User: Which surface of the target, a DUF951 domain-containing protein, does this antibody Fv cover?

Target: MAGIIPYEPGDIVEMKKKHPCGSSEWEILKAGADIKMKCMGCGHEVIIKRSLVQKNTKKLKKACN

Starting antibody: VH: QVQLQQSGPELVRPGVSVKISCKGSGYTFTKYPIHWVKQSHAESLEWIGVILIKNGKANYNQKFKDKATMTVDISSSTAYLELARLTSEDSAIYYCARFDLSYKPYDYWGQGTLVTVSS VL: DIVMTQTPKFLLVSAGDKVTITCKASQSIDIFLTWYQQKPGQSPKLLIYYASKRHAGVPDRFTGSGYGTDFTFTISTVQAEDLAVYFCQQTIFLPLTFGGGTKVEIK

Co-folded model of the target and the binder:
Amino acid sequence: MAGIIPYEPGDIVEMKKKHPCGSSEWEILKAGADIKMKCMGCGHEVIIKRSLVQKNTKKLKKACN
Amino acid sequence: QVQLQQSGPELVRPGVSVKISCKGSGYTFTKYPIHWVKQSHAESLEWIGVILIKNGKANYNQKFKDKATMTVDISSSTAYLELARLTSEDSAIYYCARFDLSYKPYDYWGQGTLVTVSS
Amino acid sequence: DIVMTQTPKFLLVSAGDKVTITCKASQSIDIFLTWYQQKPGQSPKLLIYYASKRHAGVPDRFTGSGYGTDFTFTISTVQAEDLAVYFCQQTIFLPLTFGGGTKVEIK
Repeated sequence: MAGIIPYEPGDIVEMKKKHPCGSSEWEILKAGADIKMKCMGCGHEVIIKRSLVQKNTKKLKKACN
Repeated sequence: QVQLQQSGPELVRPGVSVKISCKGSGYTFTKYPIHWVKQSHAESLEWIGVILIKNGKANYNQKFKDKATMTVDISSSTAYLELARLTSEDSAIYYCARFDLSYKPYDYWGQGTLVTVSS
Repeated sequence: DIVMTQTPKFLLVSAGDKVTITCKASQSIDIFLTWYQQKPGQSPKLLIYYASKRHAGVPDRFTGSGYGTDFTFTISTVQAEDLAVYFCQQTIFLPLTFGGGTKVEIK
């Protein structure tokens, strides 16, 4: 991906790969150099570096979309 | 005092199916997925899959999707692994382990179930 | 699938030696790398998670480090009771994958 993806709280990210619970969808809770996000399948929260999240983002759905 | 107690060893002929149990106690069974792991040799661990206890939804390693079926019985706090149409390549120790979804996996493992497929 | 390459496959050492095991991921797994110890006849035992965090009760001689793709596990002063097979595992994405294991023997 080129450039910075503008993650905002409430956005839904579909990841290319699945969380260990089997879900690939995440809600963004906080976005900076690290991304805090909640798995939509299990509700678990994780903090991962922005670069890894961007590399693994398949689709971004904005909260108002 | 978290414990995962597996069923005993199985000695079976080729072509038969086997069903292994894993009973969880000492914790809220529905809070933690159960993972299954195959150990063919001392240096060979392979992930079979994960089952979410609350809804019974399973995700399989593609390698095992035609071999393994994972189920749960919430009322008995027991997860099951069924292995179909066994061959000698299925001879292994099979472990259940619970997964902490905060990425601290397999803090508790079952004792293992030896499956031996003899011709 | 994320391939975990673990080296060496085998170590023969003396008590008191330092043991170093490496694990390389085929793509970044951030800090989500776990180390297990499996003594003969036992189930695997969690030693280290998040690349460097010791699980409760694990002695200080066991340490882990690394980030991204390159990870290291060390036993600073190996003891006879450390005879085991050691495995790394990535835990960030399905399918979960293990390294090929390192058998540590004490001469």

Advisor: It covers the loop from target Lys17 to Gly22, the strand from His44 to Lys49, and helical Leu52 and Asn56. Numbering runs sequentially along each chain. All structures and outcomes here are computed, so every binding effect is a prediction.

User: Which way does affinity move with light-chain L94N?

Advisor: Downward, by prediction. Leu94 in CDR-L3 packs against target Lys18, His19 and Pro20 and shares a backbone hydrogen bond with Lys18. With asparagine, no reliable pose emerges, suggesting that the nonpolar side chain helps seat this loop.

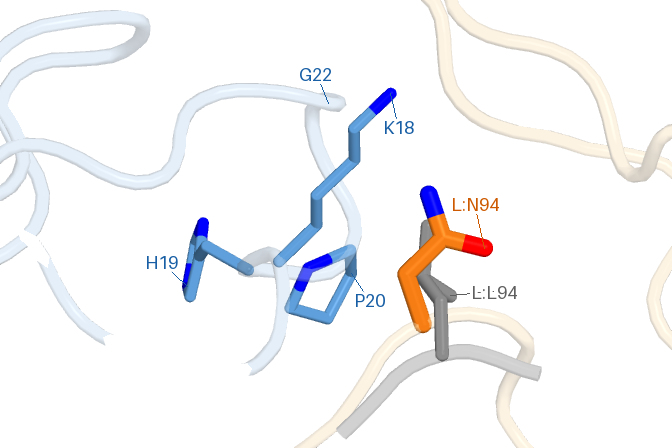
Light-chain L94N near target Lys18, His19, Pro20 and Gly22, with the old side chain gray, the new one orange and target residues blue. Throughout, dashed lines are the polar contacts of just the one model drawn; the discussion ignores those that don't recur across predictions.

User: Is the effect of heavy-chain L101G + light-chain F93W positive, negative or null?

Advisor: Positive in the prediction, making this variant the current lead. In CDR-H3, Gly101 gives up leucine's packing on target His19, Cys21, Cys42 and His44 but keeps the backbone bond to His44. Light-chain Trp93 retains target Met15, Lys17 and Asn56 while losing Leu52. Heavy-chain His35 now packs on target Pro20 and bonds to its backbone, and light-chain Asp30 reaches target Ile48. Removing bulk may let the loops settle closer, but neither substitution can be credited alone.

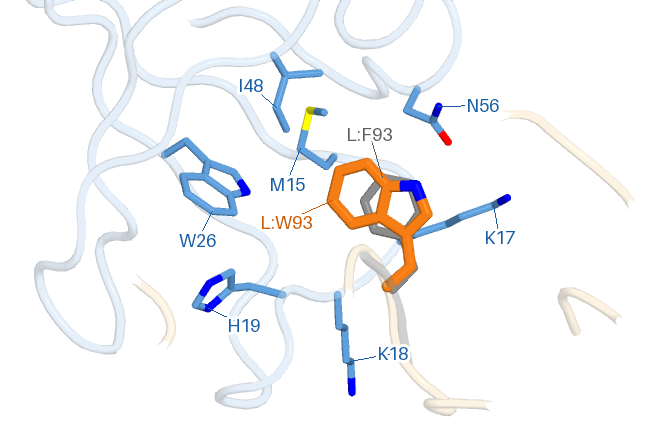
Light-chain F93W with target Met15, Lys17, Lys18, His19, Trp26, Ile48 and Asn56.

User: Would heavy-chain P33I count as affinity-maturing?

Advisor: Yes, it is predicted to mature affinity and joins the lead. Both residues at this CDR-H1 position touch target Cys21, though branched isoleucine may fit it better. Heavy-chain Gly101 also switches its backbone bond from target His44 to His19, while Asp100 takes over the bond to His44.

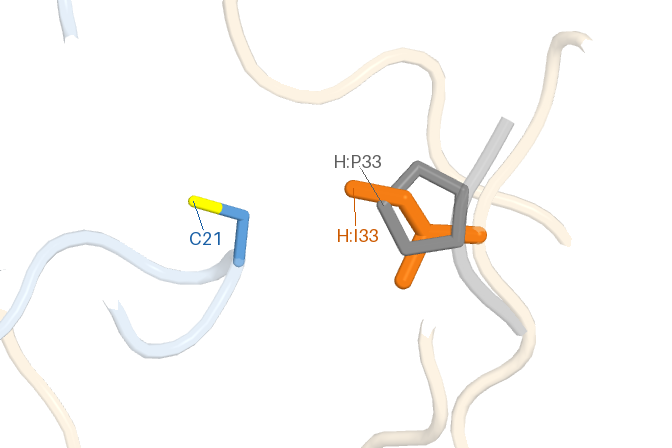
Heavy-chain P33I beside target Cys21.

User: Where does affinity go with heavy-chain F99L + K104S?

Advisor: Sharply downward, as modeled. In CDR-H3, Phe99 rests against target Pro20, which the smaller leucine only grazes. Neither residue at 104 makes a lasting contact. Heavy-chain Tyr103 gains target Trp26, but Asp100 loses its bond to His44. Looser packing around Pro20 may contribute in this background.

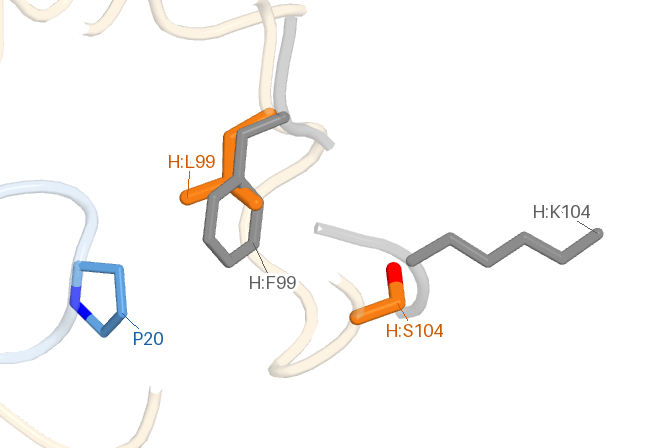
Heavy-chain F99L + K104S near target Pro20.

User: What is the effect of heavy-chain K104S alone?

Advisor: Essentially null by prediction, so the lead stands. Position 104 still has no steady partner. Heavy-chain Gly101 and Ser102 replace Asp100 in bonding to target His44, and Phe99 adds contact with His19. The previous drop therefore seems to involve F99L, alone or in combination.

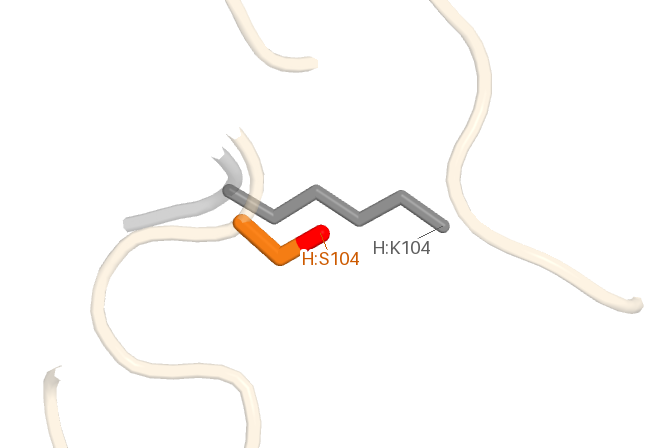
Heavy-chain K104S, with no target residue near enough to draw.

User: Does heavy-chain F99I + light-chain F32G mature affinity?

Advisor: No, it severely erodes predicted affinity. Heavy-chain Phe99 covers target Pro20, and light-chain Phe32 in CDR-L1 covers target Ile48. Without both rings, the complex has no dependable pose. Lost nonpolar packing is a plausible cause, though the two effects cannot be separated.

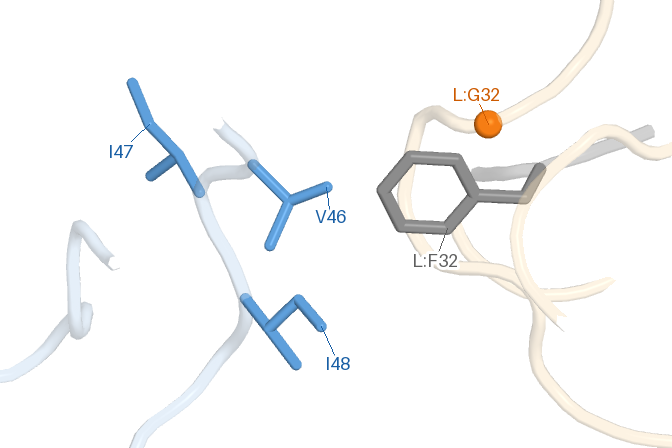
Light-chain F32G near target Val46, Ile47 and Ile48.

User: Which direction does light-chain L96G take affinity?

Advisor: Downward in the model. Leu96 in CDR-L3 presses against target Pro20, and glycine has no side chain to do so. Light-chain Leu94 picks up target His19, apparently too little to compensate.

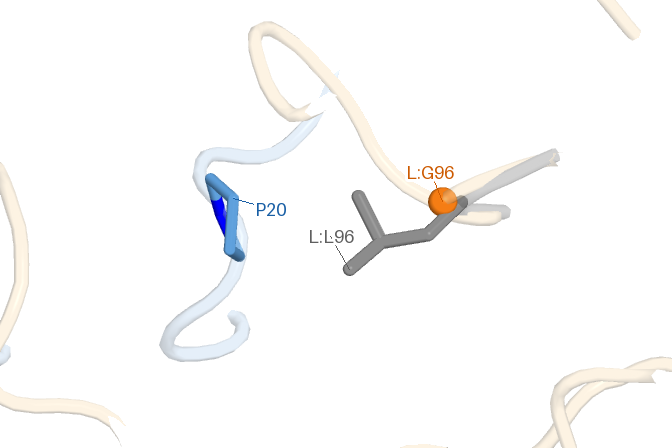
Light-chain L96G beside target Pro20.

User: Is light-chain I92P positive, negative or null?

Advisor: Strongly negative, by prediction. Ile92 only brushes target Lys18, His19, Pro20, Ile48 and Leu52, and proline brushes just the first three. Light-chain Trp93 gains target Leu52 and Leu94 gains His19, but Leu96 loses Pro20. Proline's constrained backbone may distort CDR-L3.

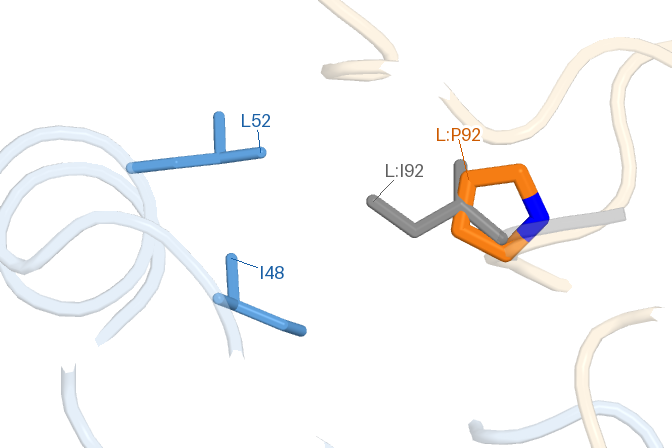
Light-chain I92P with target Ile48 and Leu52.

User: Is light-chain I31K a maturing substitution?

Advisor: Yes, computed affinity rises, and this becomes the current lead. Neither residue at this CDR-L1 position contacts the target steadily. Heavy-chain Tyr103 gains a hydrogen bond to the backbone of target Ile47, so the benefit may be indirect. The contacts do not show how lysine brings it about.

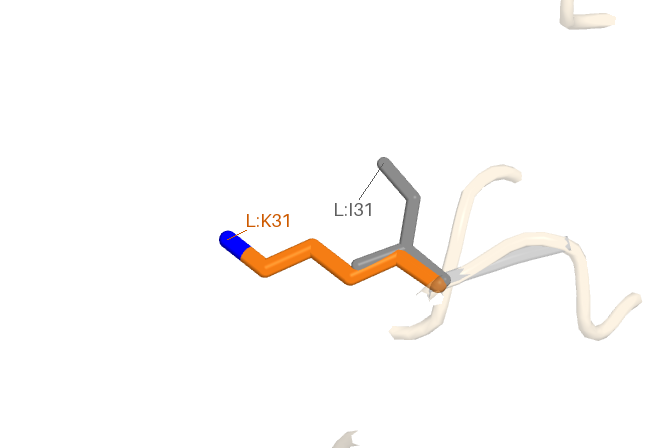
Light-chain I31K, with no target residue within drawing range.

User: How does affinity move with heavy-chain I34L?

Advisor: It is predicted to stay about where it is, and the lead is unchanged. This conservative CDR-H1 swap makes no lasting target contact before or after.

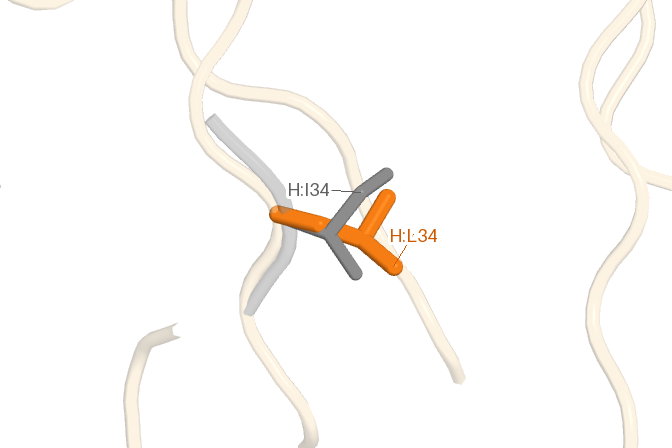
Heavy-chain I34L, with no target residue close enough to show.

User: What effect does heavy-chain L52F + light-chain L94K have?

Advisor: A strongly negative one, as predicted. Heavy-chain Leu52 in CDR-H2 only skims target Cys21, Gly41 and Cys42, while light-chain Leu94 packs on target Lys18 and Pro20 and bonds to the Lys18 backbone. The variant has no credible pose. As with asparagine, lysine may be too polar for position 94, but the bulkier phenylalanine could also contribute.

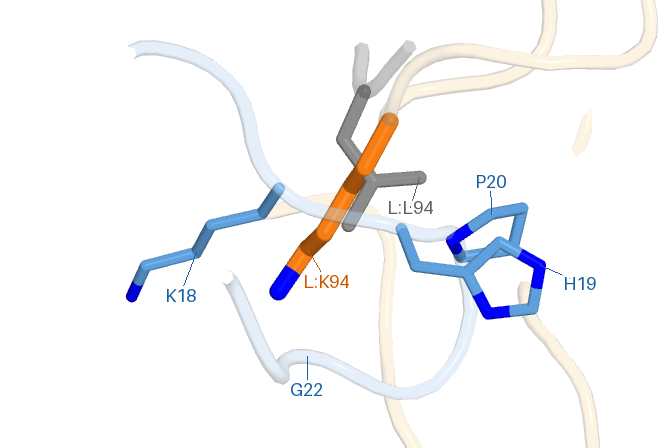
Light-chain L94K near target Lys18, His19, Pro20 and Gly22.

User: Would heavy-chain G56L + S102N mature affinity?

Advisor: No, modeled affinity stays roughly flat, so neither is kept. Position 56 in CDR-H2 forms no steady contact either way. In CDR-H3, Asn102 preserves serine's hydrogen bond to the backbone of target Glu45 and adds packing on His44. Either small polar residue seems to serve.

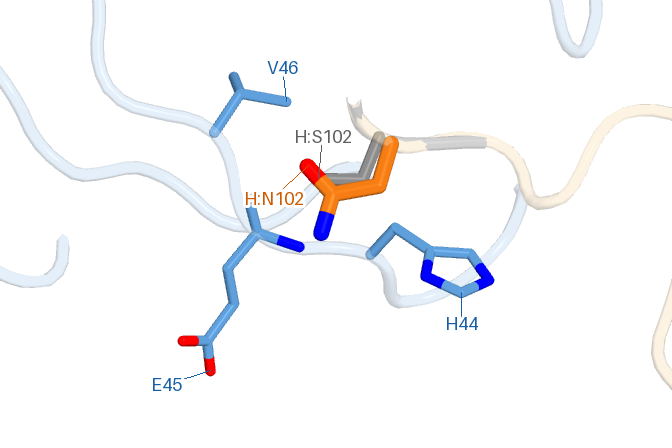
Heavy-chain S102N with target His44, Glu45 and Val46.

User: Which way does heavy-chain F99L + light-chain F32I send affinity?

Advisor: Downward, according to the prediction. Heavy-chain Leu99 scarcely reaches target Pro20. Light-chain Phe32 spans target Val46 and Ile48, whereas isoleucine merely grazes Val46. Heavy-chain Asn59 loses target Gly22, and the bonds from heavy-chain Gly101 and Tyr103 to target His19 and Ile47 disappear. The strand may need a broad ring, though neither substitution is isolated.

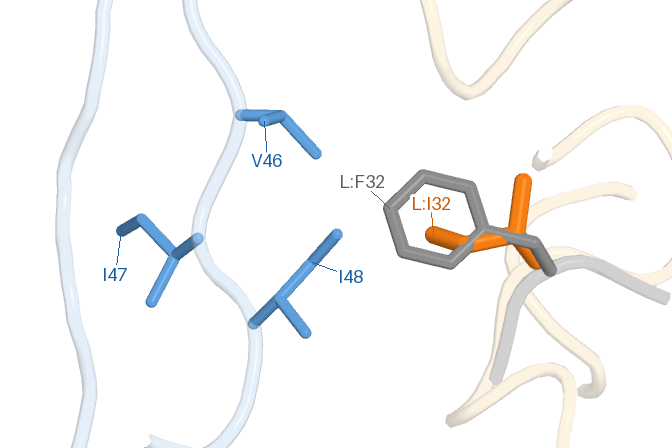
Light-chain F32I beside target Val46, Ile47 and Ile48.

User: Is heavy-chain N59D positive, negative or null?

Advisor: About null in the model, so asparagine stays. In CDR-H2, aspartate turns a hydrogen bond with target Lys18 into a salt bridge, packs against that lysine and keeps contact with Gly22. The cost of stripping water from the charges may offset their attraction.

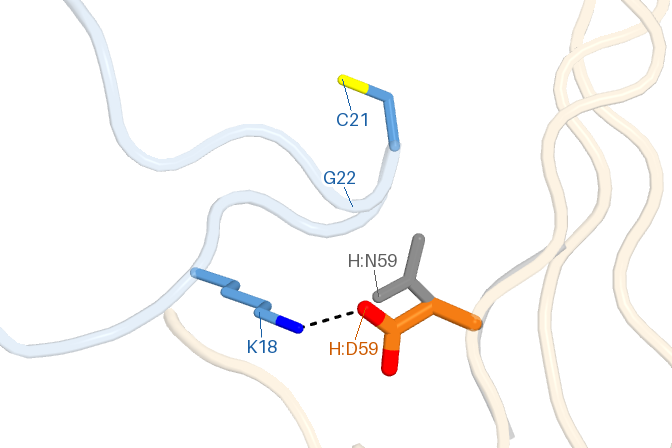
Heavy-chain N59D with target Lys18, Cys21 and Gly22.

User: Does heavy-chain F99L + K104S mature affinity in the current lead?

Advisor: Yes, predicted affinity improves, and both are kept. Leu99 now maintains phenylalanine's packing on target Pro20, and Ser104 joins it where lysine had no steady contact. Heavy-chain Asp100 and Gly101 lose their bonds to target His44 and His19, and Tyr103 leaves Val46. The same pair fares far worse without light-chain I31K, the only sequence difference. That suggests dependence on context, though the contacts do not explain the link and the reversal warrants caution.

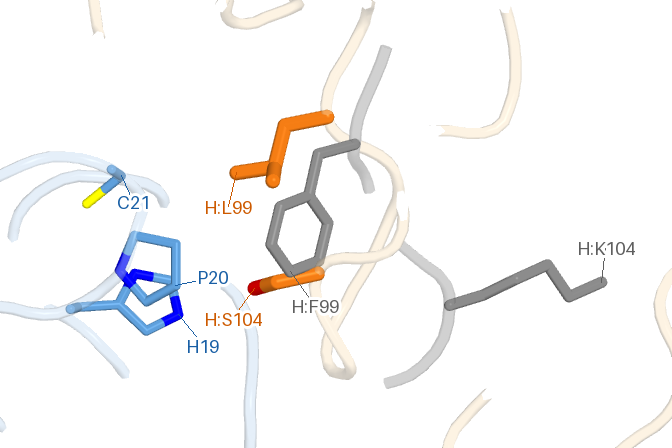
Heavy-chain F99L + K104S near target His19, Pro20 and Cys21.

User: Which design is best overall?

Advisor: This last variant, with a confidently modeled interface and far better predicted binding than the start. It carries heavy-chain P33I + F99L + L101G + K104S and light-chain I31K + F93W.

Final antibody: VH: QVQLQQSGPELVRPGVSVKISCKGSGYTFTKYIIHWVKQSHAESLEWIGVILIKNGKANYNQKFKDKATMTVDISSSTAYLELARLTSEDSAIYYCARLDGSYSPYDYWGQGTLVTVSS VL: DIVMTQTPKFLLVSAGDKVTITCKASQSIDKFLTWYQQKPGQSPKLLIYYASKRHAGVPDRFTGSGYGTDFTFTISTVQAEDLAVYFCQQTIWLPLTFGGGTKVEIK

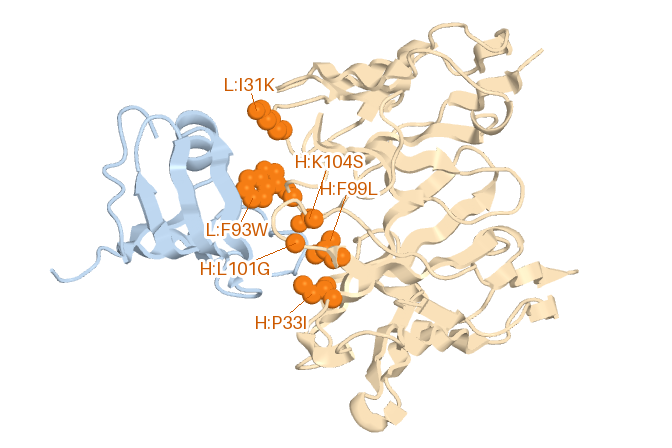
The final complex, with the target pale blue, the antibody pale orange and side chains that differ from the start as orange spheres.

User: What does this target want from a binder?

Advisor: The predictions favor enclosing target Pro20 with nonpolar light-chain Leu94 and Leu96, alongside heavy-chain His35 and, depending on context, the Leu99 and Ser104 pair. Heavy-chain Ile33 suits target Cys21. Aromatic light-chain Phe32 covers target Val46 and Ile48, while light-chain Trp93, favored together with heavy-chain Gly101, covers target Met15, Lys17 and Asn56. Small polar residues at heavy-chain 59 and 102 supply bonds to target Lys18 and Glu45, and lysine is preferred over isoleucine at light-chain 31.

In the light chain, the predictions argue against polar residues at 94, glycine at 96, proline at 92 and, less certainly, losing the ring at 32.